# Redesigning a minibinder for a Caerostris Bro-N domain-containing protein

Target, a Bro-N domain-containing protein from Caerostris: MALHHFSFLYDSEQHDITYIKDKDGSPWFKADDIDEVLEYRHFLSADYQKEWHEIGDSGNEDPYTLFVNTRGLLKWLSSTIDTPEKEAFKRWIVNEPLPTIRGPHILQVYKKKKKK

Starting binder: SPADEARIRRLQEEVLAIAERYAENGKLSPEDRAELEALGREIKALAAPEQLYEYLYENGMKNSTIRRMMYIVQNA

Nothing here was tested at the bench: every structure and every effect on binding is a model's prediction.

## Trial 1: R33L and Y71Q

Do these changes undermine what the parent, our starting binder, does well?

Result: Yes, predicted binding weakens and the parent stays. The binder's Arg33 (helix 2) forms a salt bridge with target Glu51 and rests on target Tyr64. Its Tyr71 (helix 4) lies against the target's Gln49, Glu51 and Leu66 and hydrogen-bonds to Glu54. Losing both a charge and a broad ring probably hurts, though the variant has no reliable placement to inspect.

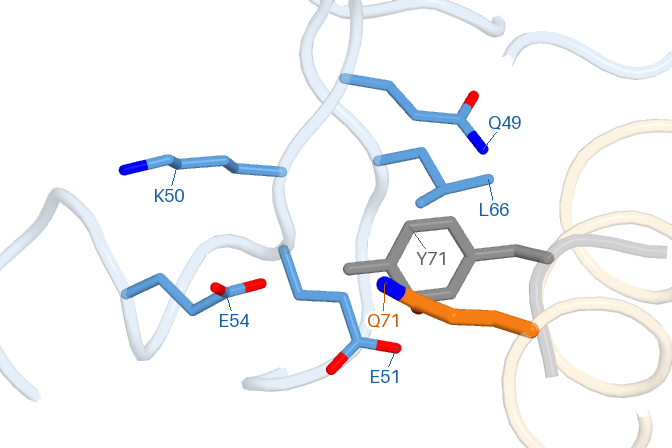
Y71Q, old side chain gray and new orange, with target Gln49, Lys50, Glu51, Glu54 and Leu66 in blue. In every panel, a dashed line is a polar contact in that particular model; the discussion ignores those that don't recur across predictions.

## Trial 2: R33I and R67E

Is it fair to say this variant outperforms the parent?

Result: No, it is predicted to underperform and is dropped. The binder's Arg67 (helix 4) pairs with target Asp35 and presses against the target's Ala31, Tyr40, Gln49 and Trp76. Glutamate would bring like charges together, while Ile33 cannot keep the bridge to target Glu51. The variant's position is uncertain, so both explanations are inferences.

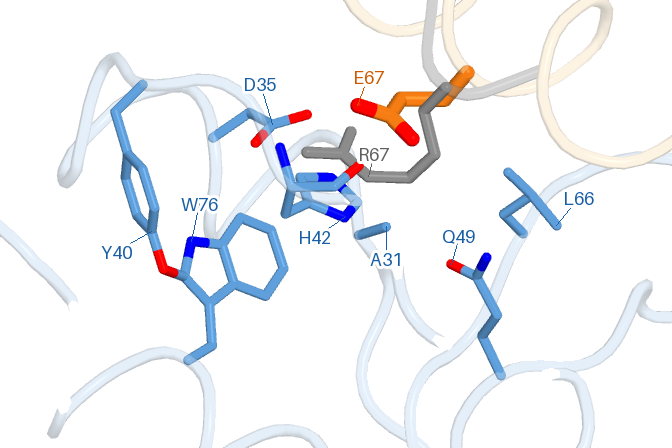
R67E near target Asp35, Tyr40 and Trp76.

## Trial 3: R67T and Q74L

What's the verdict on these helix 4 changes?

Result: Unfavourable, with weaker predicted binding, so the parent stays. Threonine is uncharged and probably too short to replace arginine against target Asp35 and Trp76. Leucine might suit target Phe43, which the binder's Gln74 touches, but no dependable arrangement emerges to show it.

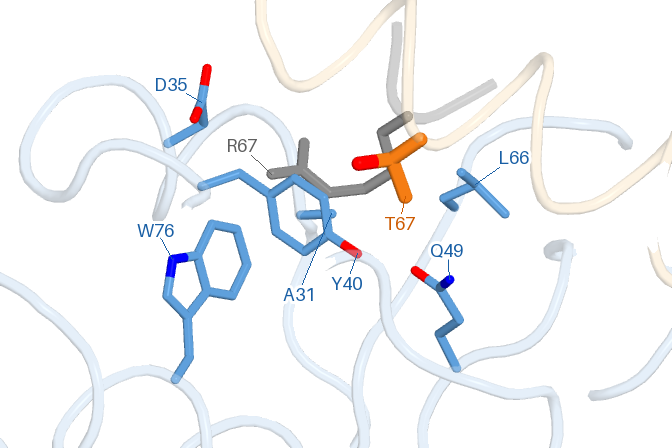
R67T near target Asp35, Gln49 and Trp76.

## Trial 4: E13R and R67H

Does this pair erode the parent's hold on the target?

Result: No, it keeps pace in the prediction, though it is not adopted. Binder position 13 (helix 1) makes no lasting contact either way. His67 gives up the bridge to target Asp35, but hydrogen-bonds to the backbone of target Tyr40 and His42 and leans on target Phe43 and Trp76. Those contacts may compensate for the lost charge.

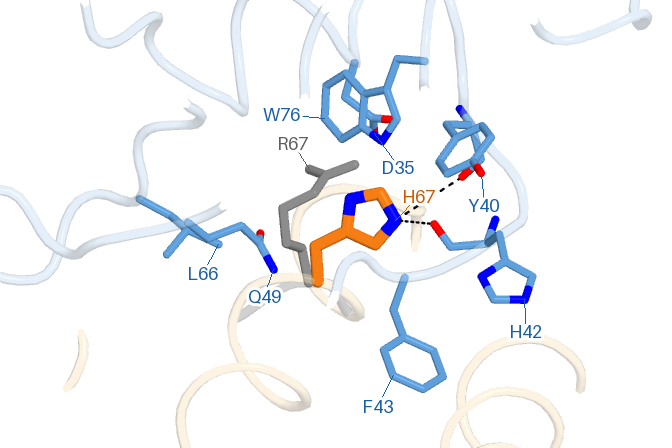
R67H near target Tyr40, His42, Phe43 and Trp76.

## Trial 5: Y57L and R67D

Can we say this variant beats the parent?

Result: No, its modelled binding is weaker, and it is set aside. The binder's Tyr57 (helix 3) has no consistent contact here. That makes Asp67 the likelier problem, since it would put a negative charge near target Asp35, but the variant's placement is too uncertain to tell.

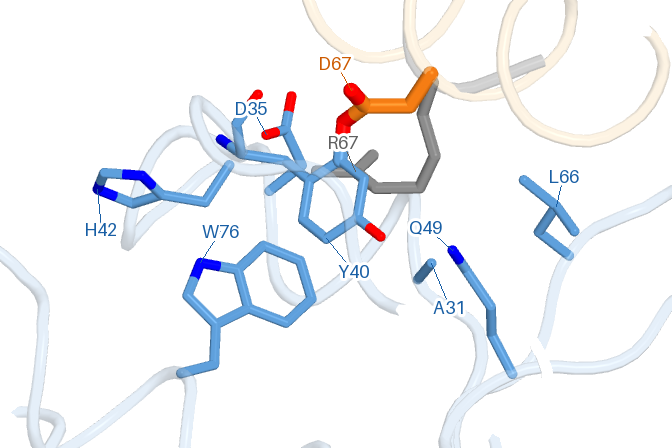
R67D near target Asp35, Tyr40 and His42.

## Trial 6: R33T and R67L

How do these two arginine replacements fare?

Result: Unfavourably: predicted binding falls and the parent stays. Neither new side chain can form a salt bridge to target Glu51 or Asp35, and Leu67 also lacks the hydrogen bonding that histidine offered. No trustworthy pose is available to separate the two effects.

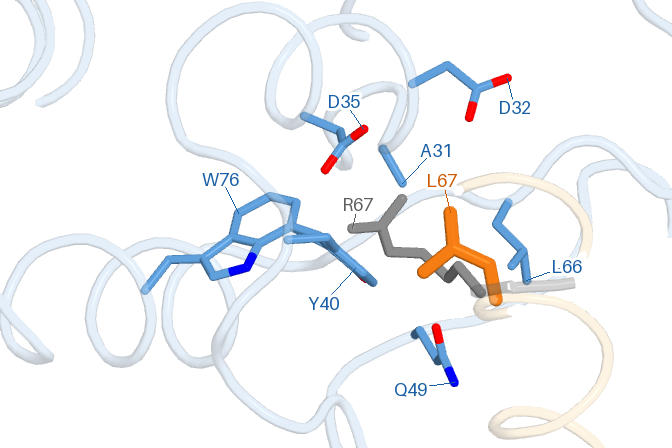
R67L near target Asp32, Asp35 and Trp76.

## Trial 7: S64R and N75S

Do these helix 4 changes undercut the parent?

Result: No, they build on it with a large predicted gain, and this becomes the parent. The binder's Ser64 only grazes target Asp32 and Asp35, whereas the longer, positive Arg64 forms a salt bridge with Asp32. Binder position 75 just brushes target Ala46 either way, and the binder's Tyr53 gains contacts with target His42 and Phe43. The new bridge is a plausible cause, though it is not tested alone.

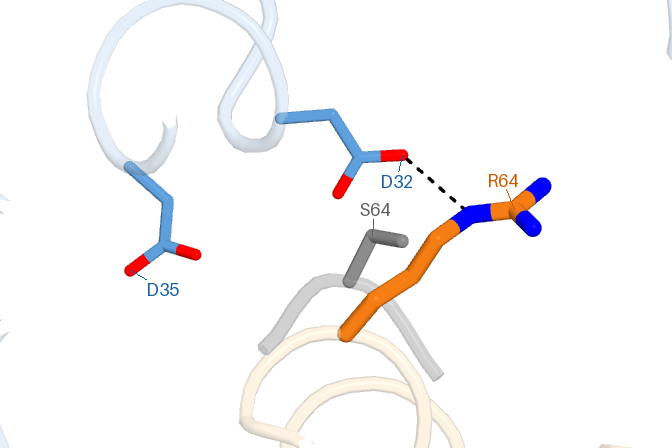
S64R beside target Asp32 and Asp35.

## Trial 8: R67K and M69I

Is it true that this variant outperforms the parent?

Result: Yes, it is predicted to bind better and takes over as parent. Lys67 keeps arginine's bridge to target Asp35 and contact with target Trp76, and hydrogen-bonds to the backbone of target Tyr40. It lets go of target Asp32, which pairs with the binder's Arg68 instead. Neighbouring Ile69, like the methionine, makes no regular contact.

Elsewhere, the binder's Tyr22 hydrogen-bonds to target Asp62 and its Leu28 meets target Tyr64, while its Arg68 leaves that ring. The gain may come from this wider rearrangement.

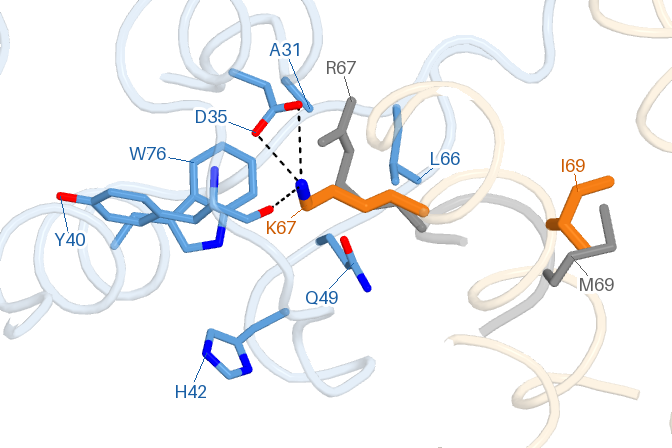
R67K and M69I, with target Asp35, Tyr40 and Trp76.

## Trial 9: Y53E and Q74L

What's the verdict on this combination?

Result: Unfavourable; computed binding weakens and the parent stays. The binder's Tyr53 (helix 3) spans target Arg41, His42 and Phe43, but glutamate keeps only Phe43. Leu74 touches that same ring, as glutamine did. Reduced contact with this target loop may explain the drop.

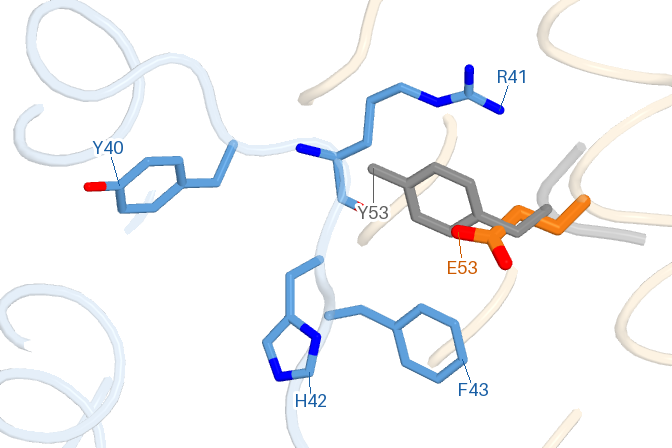
Y53E by the target loop from Tyr40 to Phe43.

## Trial 10: R33A, Y53E and K67R

Do these three changes undermine the parent?

Result: Yes, predicted binding falls sharply, and none is kept. Ala33 cannot bridge to target Glu51, Glu53 already covered less of the target's loop, and Arg67 reverses part of trial 8. With no credible pose, the loss cannot be divided among them.

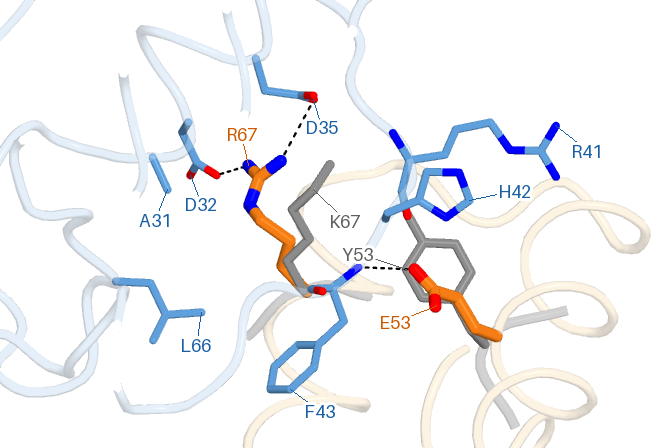
K67R and Y53E near target Asp35, Arg41, His42 and Phe43.

## Trial 11: Y22H and R33G

Would it be accurate to say this variant outdoes the parent?

Result: No, it is predicted to do far worse and is discarded. The binder's Tyr22 (helix 1) hydrogen-bonds to target Asp62, while its Arg33 holds target Glu51 and Tyr64. Neither the shorter histidine nor glycine keeps a stable contact. The binder's Leu28 also leaves target Tyr64, suggesting this whole edge loosens.

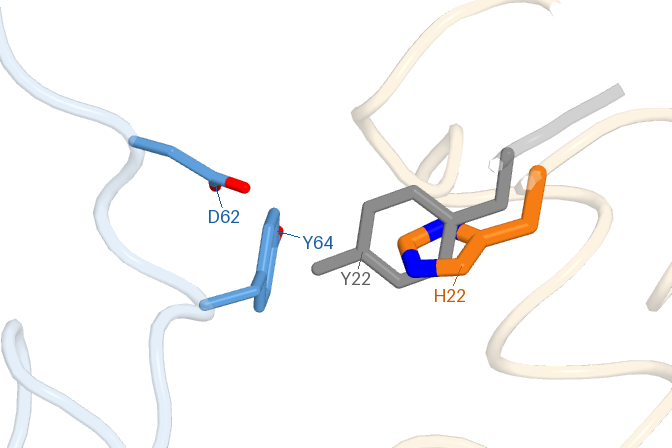
Y22H near target Asp62 and Tyr64.

## Trial 12: Y57W and M70E

How does this pair come out?

Result: Very unfavourably, with much weaker predicted binding; the parent stays. The binder's Tyr57 now rests on target Arg41, and tryptophan does likewise. Its Met70 (helix 4) lies against target Phe43, which glutamate hardly reaches. A charge probably suits that nonpolar contact poorly, but the bulkier Trp57 could also contribute. Contacts with target Asp32, Asp62 and Tyr64 are lost too.

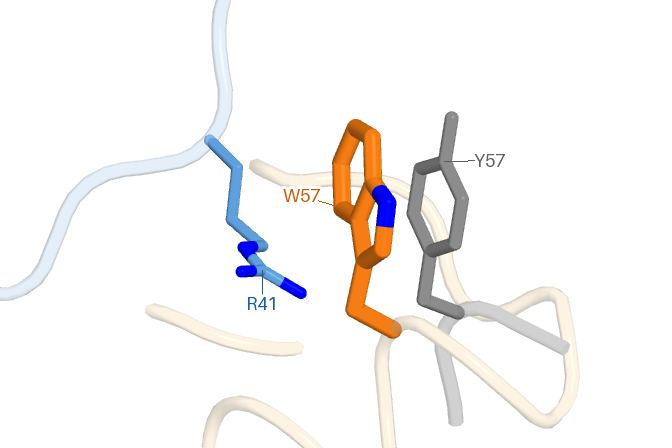
Y57W beside target Arg41.

## Trial 13: E54M, N63W and Y71L

Does this trio weaken what the parent does well?

Result: Yes, by a wide predicted margin, and it is dropped. Met54 (helix 3) removes a salt bridge to target Arg41, and Trp63 (helix 4) adds bulk where asparagine only skims the target. Leu71 lacks the ring that covers target Gln49 to Glu51 and the hydroxyl that bonds to target Glu54. Any could matter, as the pose is unresolved.

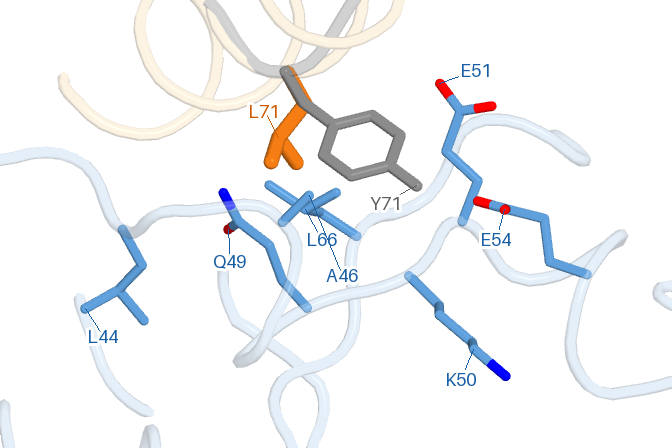
Y71L laid onto the parent's pose, near target Gln49, Lys50, Glu51, Glu54 and Leu66.

## Trial 14: Y53N, N63A and T65W

Is it fair to say this variant surpasses the parent?

Result: Yes, modelled binding improves, making it the new parent. Asn53 covers less than tyrosine, but stays on target Phe43 and hydrogen-bonds to the backbone of target Arg41, a bond Glu53 did not make. On helix 4, Ala63 just grazes target Asp35, and Trp65 brushes target Asp62 where threonine had no steady contact. The binder's Glu50 also settles on target Phe43. The backbone bond may help, but the three changes share the credit.

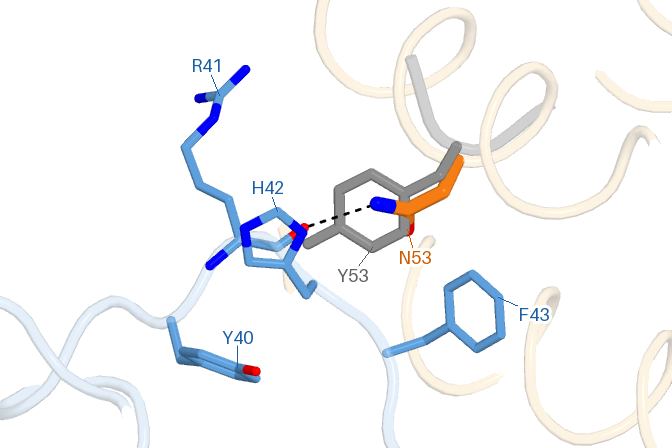
Y53N beside target Tyr40, Arg41, His42 and Phe43.

## Trial 15: Y22H and P49N

What's the verdict on these two changes?

Result: Strongly unfavourable for predicted binding, so neither is kept. The binder's Tyr22 now touches both Asp62 and Tyr64 of the target, while its Pro49 (helix 3) scarcely meets target Phe43. No reliable pose emerges. A second large drop involving His22 suggests tyrosine's reach matters, although the change never appears alone.

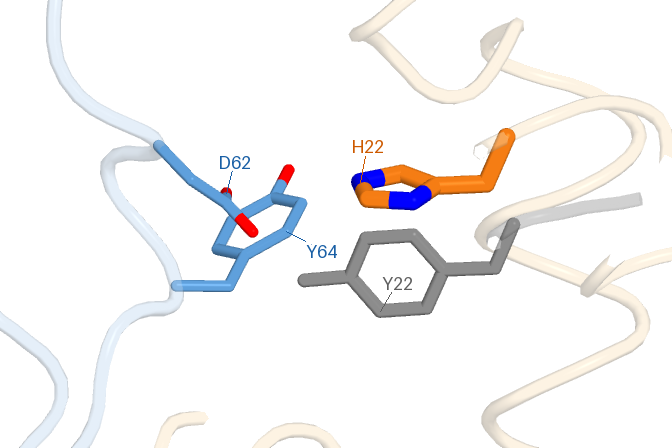
Y22H laid onto the parent's pose, near target Asp62 and Tyr64.

## Trial 16: E50L and R68A

Do these changes cut into the parent's strengths?

Result: Yes, predicted binding drops steeply and the parent stays. The binder's Arg68 (helix 4) bridges target Asp32 and Asp62, lies along target Tyr64 to Leu66 and hydrogen-bonds to target Thr65. Alanine could replace little of that, making it a likelier cause than Leu50 (helix 3) near target Phe43. The variant's own contacts are uncertain.

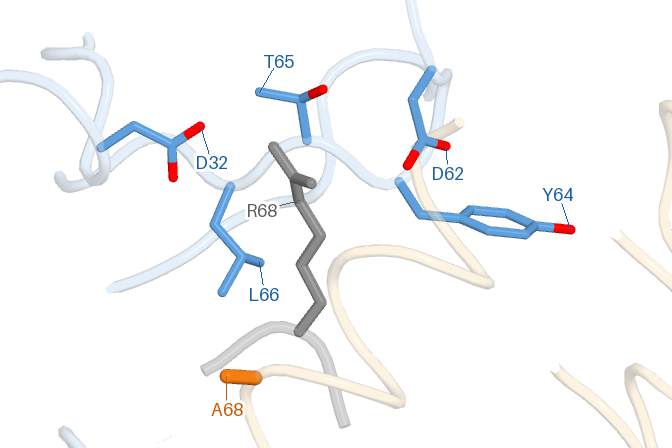
R68A laid onto the parent's pose, near target Asp32, Asp62, Tyr64, Thr65 and Leu66.

## Trial 17: E50Q, K67R and S75R

Can we say this variant outperforms the parent?

Result: No, it underperforms in the prediction and is not kept. Gln50 stays on target Phe43, and Arg75 reaches target Ala46 more fully than serine. Arg67 keeps the bridge to target Asp35 but loses lysine's backbone bonds to target Tyr40 and His42. The binder's Tyr22 and Leu28 also lose contacts with target Asp62 and Tyr64, respectively. Both arrived with trial 8, hinting that Lys67 supports them indirectly.

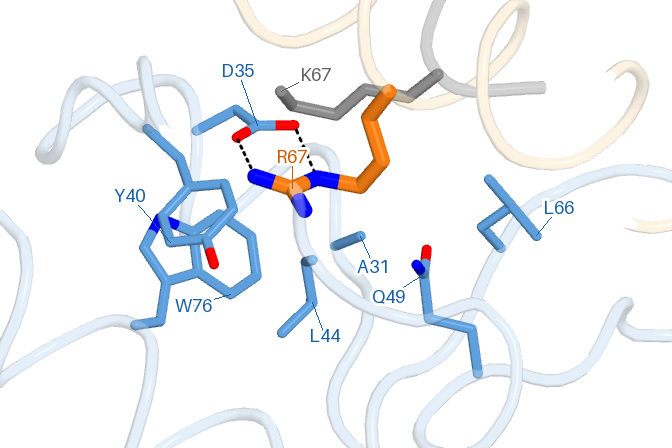
K67R near target Asp35, Tyr40, Leu66 and Trp76.

## The final design

The best design comes from trial 14 and carries Y53N, N63A, S64R, T65W, R67K, M69I and N75S. It is predicted to bind far better than the start, with a confidently modelled interface.

Final binder: SPADEARIRRLQEEVLAIAERYAENGKLSPEDRAELEALGREIKALAAPEQLNEYLYENGMKARWIKRIMYIVQSA

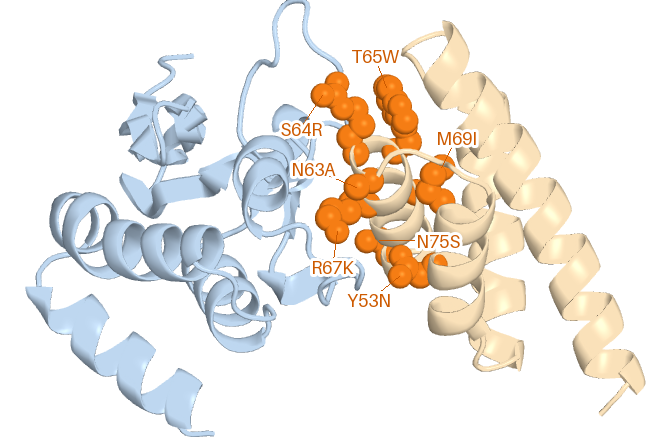
The final complex, target pale blue and binder pale orange, with side chains that differ from the start as orange spheres.

## What this target wants

The predictions favor long, positive side chains facing the target's acidic ones: binder Lys67 at Asp35, Arg68 between Asp32 and Asp62, and Arg33 at Glu51. Arginine at binder position 64 also accompanies a large gain. At position 67, lysine looks preferable, possibly because it combines charge with backbone hydrogen bonds.

They also favor two binder tyrosines, Tyr71 across the target's Gln49 to Glu51 strand and Tyr22 at target Asp62 and Tyr64. Around target Arg41 and Phe43, the preferred arrangement has a small hydrogen-bonding Asn53, an aromatic Tyr57 and a nonpolar Met70 on the binder.

Avoid acidic residues at binder positions 53, 67 and 70, removing the charge at 33 or 68, and shrinking Tyr22 or Tyr71. Every trial combines changes, so these are inferences from predicted patterns.